The target was a phage gp6-like head-tail connector protein from the TACK group. The site lay mostly on its strands, with loop and helix residues also contributing.

Target sequence: MGNYVSVEEVKSHSKITYEDLGYATEAEYDSFLNGLTVQVEAIVDDYCGVPSGFFKAGGLTFTELCDYDEEFIALSHYPILEVLSVAVNTASYGEAEVWVTLDSTDYILYPDEGLIKLVGGEKPTIKEKSVKATYKAGYVAVPEAIKFACIQLCSNYLHAVLQRKVSPLVRIDEFAVKLVIPEVFTPELKEMLLPYTRQGVSVG

Starting nanobody (VHH): QVQLQESGGGLVQAGGSLRLSCAASGNTDSILWMGWYRQAPGKEREFVAGIDDVGTYYADSVKGRFTISRDNAKNTVYLQMNSLKPEDTAVYYCAALTLDSSSYYWGQGTQVTVSS

Computed backbone of the complex, before any changes:
């Protein structure tokens, strides 16, 4: 079962019934759709360059070690919904680690950029892996653009199966959505997904 | 290197309780955070609970029902799971974050099955 869209949402938008595809029961069709939604959601996650399930309501929780660079700490995932803890290693090189938890007034959060700026409290003495952060990142609700993209891709797959008269298998043996849908991401879908696509390393 | 061994999984009726354990061995002094993830059939691995020197952390779906704790003398983390529901059925994996690794160490997993 998917995290972003329900089987019922896919049925409602595609208007394809279990009889149209030759299933004996609704339950068999639901089982197929559960697998399809999982695969489509993974394709959208991969296209956007985010962890699996990143767009689910309430986001995901991460704990990571970060580098400290000139007052700033870059978190791997954004937008940030909530910072649960930030700790810095104040030990000198070669000494046992000494982790000090910062108060929320010791830093400024830039949620959309995934940045934390240290403005008070203890500072790291070394650059590498000197900050430990636990935080939630993602979205409060599944973005409508993500839901639409997932529903549209599921519908495209179902219509391709119907038009090609390929029997959908209960167990998808050679199934790969990308193999059945020649243009998985149309220009329209790409434009819609652009605000949700990870931009971290693209320079031109 | 850190090795993680889960135990305590099994079959339990809905509304019941179960306690998972995760024992860490190897370079345990490097451990900065420990936690639990779970993976239900056909789903992605999802965060359940975590613990470090700062505090405890829970996924919204388990808050109030699950409690994470640790015994530093034994390098062991526990997950007390109460008011279990069928949707809690999954393989539960122990995870650890260490100073020397950019990714989590993982245990082998322990199956939890909640019957209705």
């Amino acid at each position: 079962m998917g995290n972003y869209v329900s089987v019922e949402e896919v049925k409602s938008h595609s208007k394809i019934t279990y009889e149209d595809l030759g299933y004996a029961t609704e339950a068999e069709y639901d089982s197929f759709l559960n697998g399809l939604t999982v695969q489509v959601e993974a394709i959208v996650d991969d296209y956007c360059g985010v962890p699996s399930g990143f767009f689910k309501a309430g986001g995901l929780t991460f704990t990571e070690l970060c580098d400290y660079d000139e007052e700033f700490i870059a978190l791997s995932h954004y937008p940030i919904l909530e910072v649960l803890s930030v700790a810095v290693n104040t030990a000198s090189y070669g000494e046992a680690e000494v982790w000090v938890t910062l108060d929320s007034t010791d830093y400024i959060l830039y949620p959309d950029e995934g940045l934390i700026k240290l403005v008070g409290g203890e500072k790291p003495t070394i650059k590498e892996k000197s900050v430990k952060a636990t935080y939630k990142a993602g979205y409060v609700a599944v973005p409508e653009a993500i839901k639409f993209a997932c529903i549209q891709l599921c519908s495209n797959y179902l219509h391709a199966v119907l038009q090609r008269k390929v029997s959908p298998l209960v167990r998808i043996d050679e199934f790969a959505v990308k193999l059945v849908i020649p243009e998985v991401f149309t220009p329209e879908l790409k434009e819609m997904l652009l605000p949700y696509t990870r931009q971290g390393v693209s320079v031109g | 290197q850190v090795q993680l061994q889960e135990s305590g999984g099994g079959l339990v009726q809905a509304g019941g309780s179960l306690r998972l354990s995760c024992a860490a061995s190897g370079n345990t002094d490097s451990i900065l955070w420990m936690g639990w993830y779970r993976q239900a059939p056909g789903k992605e691995r999802e965060f359940v609970a975590g613990i470090d020197d700062v505090g405890t952390y829970y996924a919204d779906s388990v808050k109030g029902r699950f409690t994470i704790s640790r015994d530093n003398a034994k390098n062991t983390v526990y997950l007390q799971m109460n008011s279990l529901k069928p949707e809690d059925t999954a393989v539960y994996y122990c995870a650890a974050l260490t100073l020397d690794s950019s990714s989590y160490y993982w245990g082998q997993g322990t199956q939890v099955t909640v019957s209705s």

The site included target strand residues T61, T63 to L65, L84, S85, W99, K132, T134 and K136, and loop residues E97 and K129. Numbering runs sequentially along each chain, without an antibody scheme. All structures and binding outcomes here were computed, and none was measured. Each round tested one mutation on the working design, the best sequence up to that point.

## Round 1: position 57

Predicted binding with Y to N at position 57 seemed far weaker than for the starting design. This CDR2 tyrosine had rested against target L84 and T134 and hydrogen-bonded to S85. The variant could not be placed reliably, perhaps because asparagine is too short to do either job.

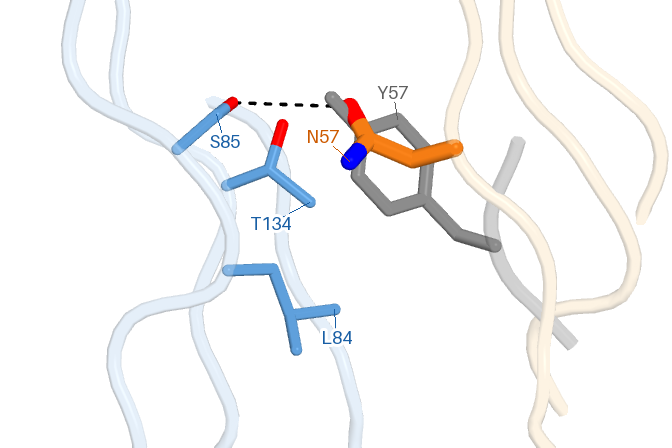
Y to N at position 57, with the old side chain in gray, the new in orange, and target L84, S85 and T134 in blue. Here and below, any dashes link polar atoms that lie close in one sampled model; a bond that most other predictions lack is treated as absent in the text.

## Round 2: position 33

The prediction classed W to D at position 33 as strongly affinity-reducing. In CDR1, tryptophan had both covered target T63 and hydrogen-bonded to it. Aspartate gave no dependable binding mode, plausibly because a small, charged group replaced a broad ring.

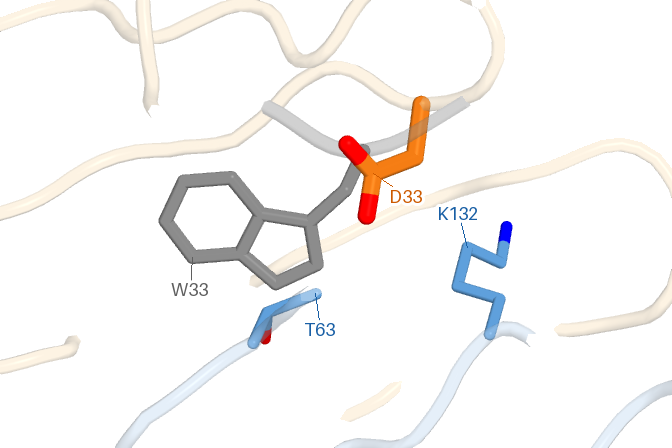
W to D at position 33, with target T63 and K132.

## Round 3: position 99

The computed affinity conferred by L to S at position 99 exceeded that of the working design. The CDR3 leucine had leaned on target E97, whereas serine hydrogen-bonded to it. A hydroxyl probably suits that carboxylate better than a hydrocarbon does. S99 was carried forward.

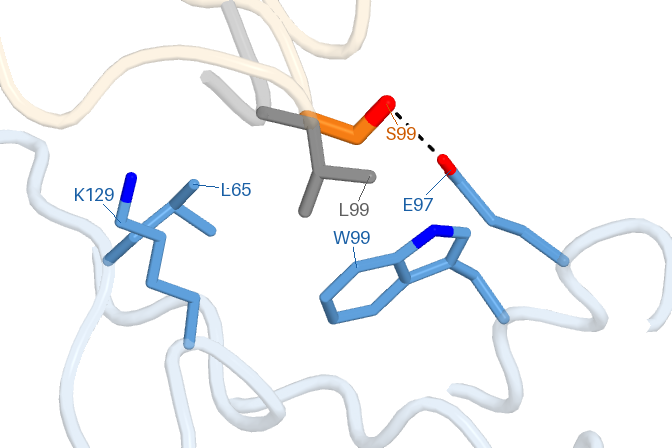
L to S at position 99, with target L65, E97, W99 and K129.

## Round 4: position 33

For this binder, W to F at position 33 was predicted to help binding. Phenylalanine kept the packing against target T63 but gave up the hydrogen bond, suggesting that ring fit mattered more than that bond. F33 joined S99 in the working design.

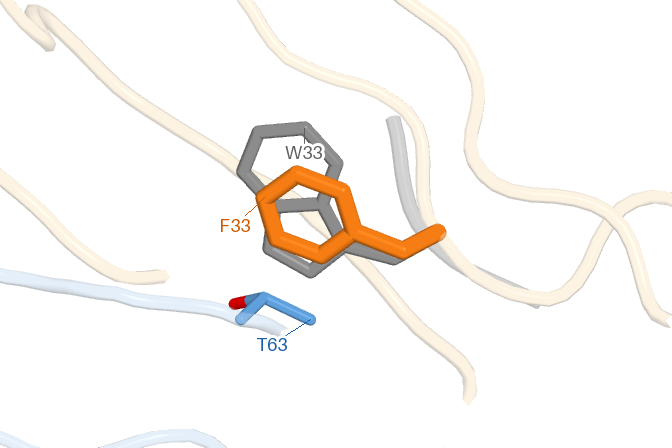
W to F at position 33, beside target T63.

## Round 5: position 54

Modelled binding with V to I at position 54 seemed weaker than for the working design. Both side chains met target S85 and T101 from CDR2, but elsewhere binder L97 lost its contact with target L65. The extra bulk may have shifted how the nanobody sat.

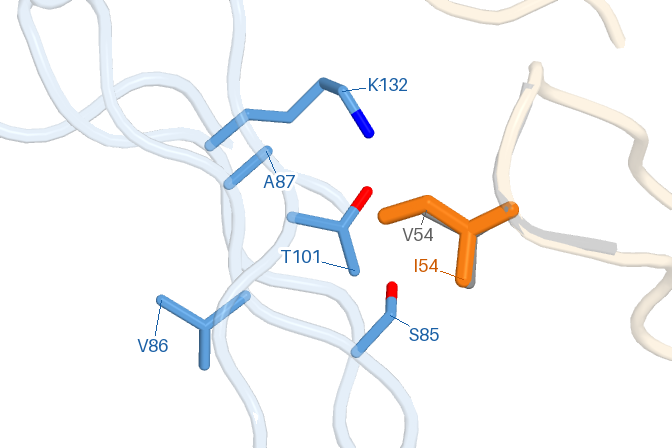
V to I at position 54, with target S85, T101 and their neighbours.

## Round 6: position 101

S to L at position 101 was classed as sharply reducing predicted affinity. The CDR3 serine had only grazed target L65, yet the leucine variant had no reliable placement. So faint a contact does not explain the loss.

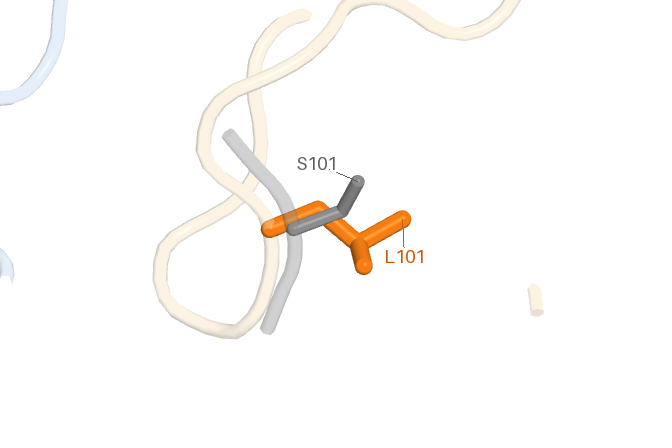
S to L at position 101, overlaid on the earlier pose, with no target residue near enough to draw.

## Round 7: position 57

The expected affinity with Y to F at position 57 trailed far behind that of the working design. The ring still lay against target L84 and T134, but the hydrogen bond to target S85 was gone. Since phenylalanine lacks only the hydroxyl, that bond was probably an important anchor.

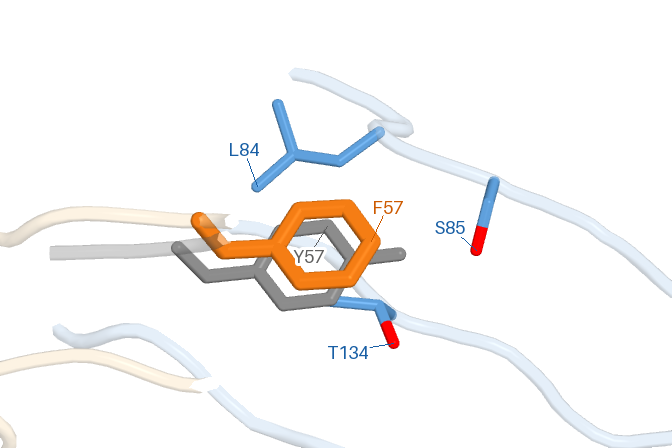
Y to F at position 57, with target L84, S85 and T134.

## Round 8: position 57

Now alongside F33 and S99, Y to N at position 57 was again predicted to hinder binding severely. Tyrosine's contacts with target L84, S85 and T134 gave way to an uncertain complex. With round 7, this suggested that the site needs a polar group held at the full reach of the ring.

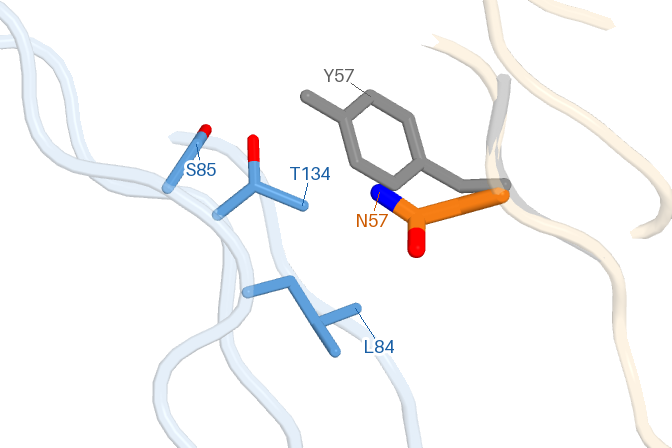
Y to N at position 57, overlaid on the earlier pose beside target L84, S85 and T134.

## Round 9: position 32

Computed binding with L to F at position 32 looked far weaker than for the working design. The CDR1 leucine had nestled among target L65, W99 and K132. No trustworthy arrangement emerged with phenylalanine, whose larger, rigid ring may not fit that space.

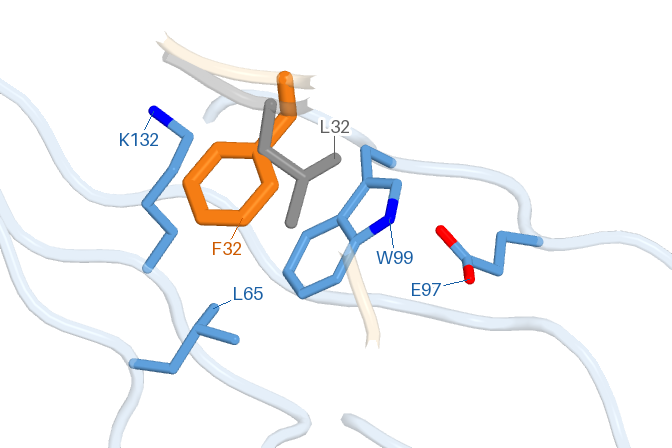
L to F at position 32, overlaid on the earlier pose among target L65, E97, W99 and K132.

## Round 10: position 104

The calculation marked Y to H at position 104 as affinity-reducing. The CDR3 tyrosine had hydrogen-bonded to the backbone of target T63, while histidine scarcely reached that residue. Histidine can form such bonds, but was probably too short here.

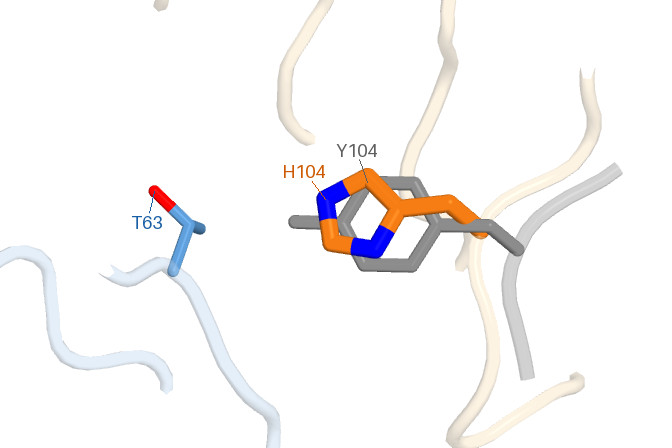
Y to H at position 104, beside target T63.

## Round 11: position 99

The predicted affinity conferred by S to P at position 99 fell far below that of the working design. Serine had hydrogen-bonded to target E97, and the variant's position on the target was uncertain. Proline cannot donate that bond, and its constrained backbone may also have distorted CDR3.

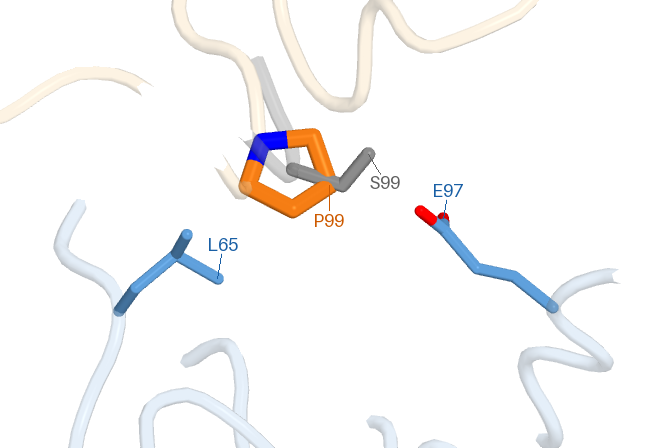
S to P at position 99, overlaid on the earlier pose near target L65 and E97.

## Round 12: position 102

S to N at position 102 was modelled as roughly neutral for binding, so serine stayed. It had sat against target K129, which asparagine only brushed. This CDR3 contact probably contributed little.

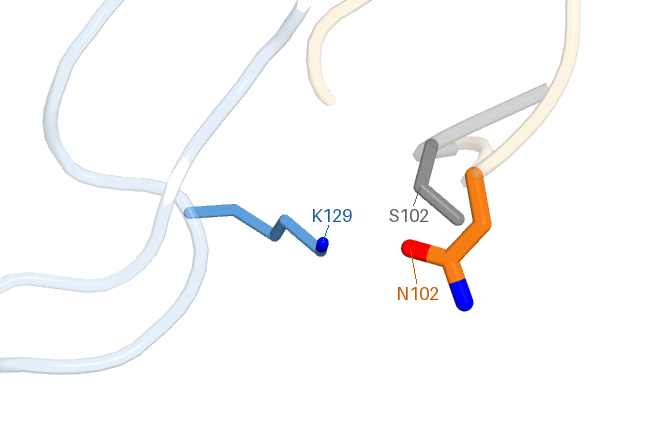
S to N at position 102, beside target K129.

## Round 13: position 33

Predicted binding with F to Y at position 33 appeared stronger than for the working design. Both rings lay against target T63, and no new hydrogen bond was seen, so the contacts leave the gain unexplained. Y33 was carried forward with S99.

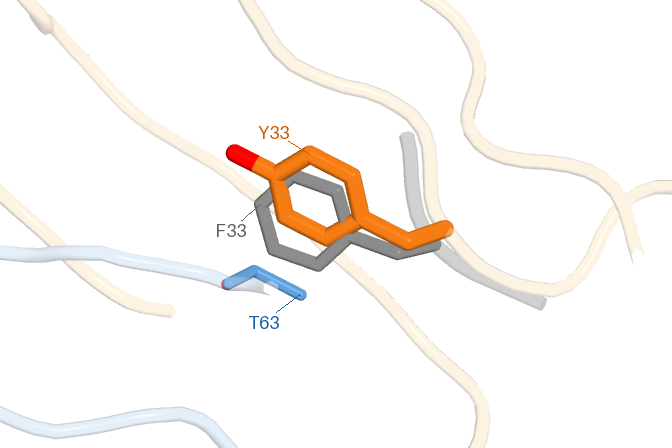
F to Y at position 33, beside target T63.

## Round 14: position 52

D to Q at position 52 was computed to be strongly affinity-reducing. The CDR2 aspartate had formed a salt bridge with target K132. The longer, neutral glutamine yielded no convincing complex, suggesting that the charge pair helped hold the binder in place.

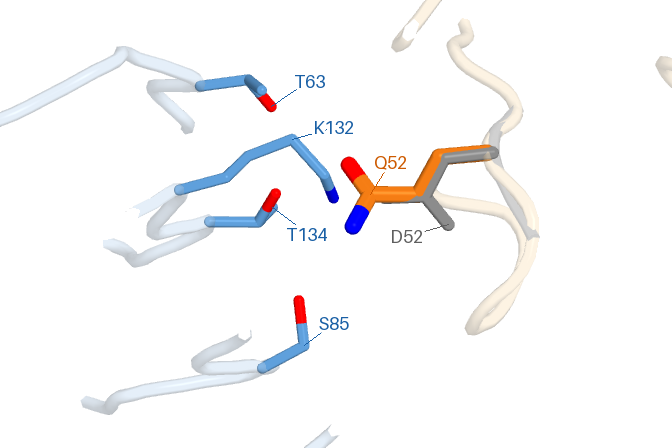
D to Q at position 52, overlaid on the earlier pose with target T63, S85, K132 and T134.

## Round 15: position 33

Modelled affinity with Y to L at position 33 trailed that of the working design by a wide margin. Tyrosine had covered target T63, whereas the leucine variant could not be positioned with confidence. With aspartate also faring badly, the preference seemed to be for an aromatic face, which hydrophobicity alone could not replace.

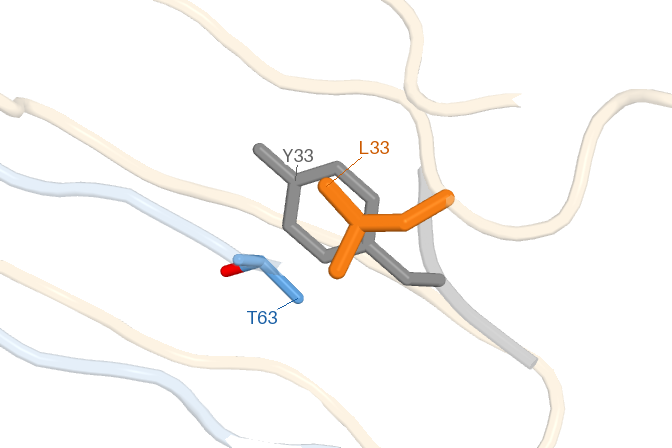
Y to L at position 33, beside target T63.

## Round 16: position 104

For this binder, Y to R at position 104 was predicted to hinder binding greatly. Tyrosine had bonded to the backbone of target T63, and arginine left the binding mode unresolved. Although it can donate hydrogen bonds, its charge and flexibility may make it a poor substitute for a rigidly held hydroxyl.

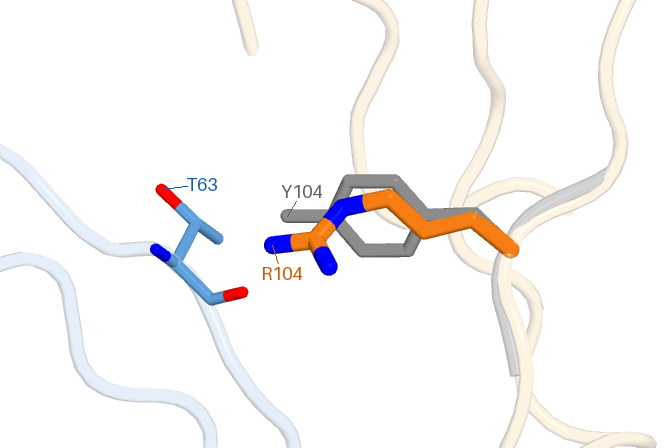
Y to R at position 104, overlaid on the earlier pose beside target T63.

## Round 17: position 101

With Y33 now present, computed binding for S to L at position 101 again seemed far weaker than for the working design. Serine had made only glancing contact with target L65 and K129, and leucine again gave no reliable complex. An effect on the shape of CDR3 is possible, but the contacts do not establish a cause.

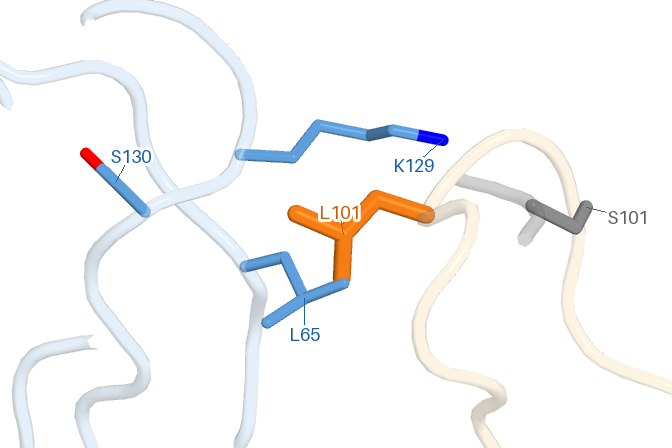
S to L at position 101, overlaid on the earlier pose near target L65, K129 and S130.

## The resulting design

The best design combined L to S at position 99 with W to Y at position 33, reached by way of F. Its predicted binding was far better than that of the start, and its interface was modelled with confidence.

Final sequence: QVQLQESGGGLVQAGGSLRLSCAASGNTDSILYMGWYRQAPGKEREFVAGIDDVGTYYADSVKGRFTISRDNAKNTVYLQMNSLKPEDTAVYYCAALTSDSSSYYWGQGTQVTVSS

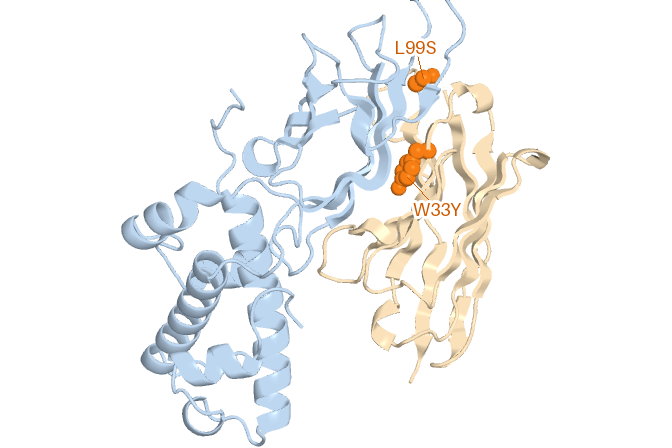
The whole final complex, with the target in pale blue, the binder in pale orange, and binder Y33 and S99 as orange spheres.

## What the target wants

The predictions favored an aromatic ring at binder position 33 against target T63, with tyrosine ahead of phenylalanine and then tryptophan. At position 99 they favored a small hydrogen-bond donor, serine, facing target E97.

They also favored keeping two binder tyrosines whose hydroxyls appeared to matter: Y57 for target S85, and Y104 for the backbone of target T63. Binder D52 supplied a negative charge for target K132, while L32 and V54 provided compact aliphatic packing. Binder E44, F47 and L97 made further contacts, and D60 formed a salt bridge with target K136, but these were never varied.

The changes to avoid, by these predictions, were larger side chains at binder positions 32, 54 and 101, a non-aromatic residue at 33, loss of the charge at 52, proline at 99, and replacement of the tyrosine at 57 or 104.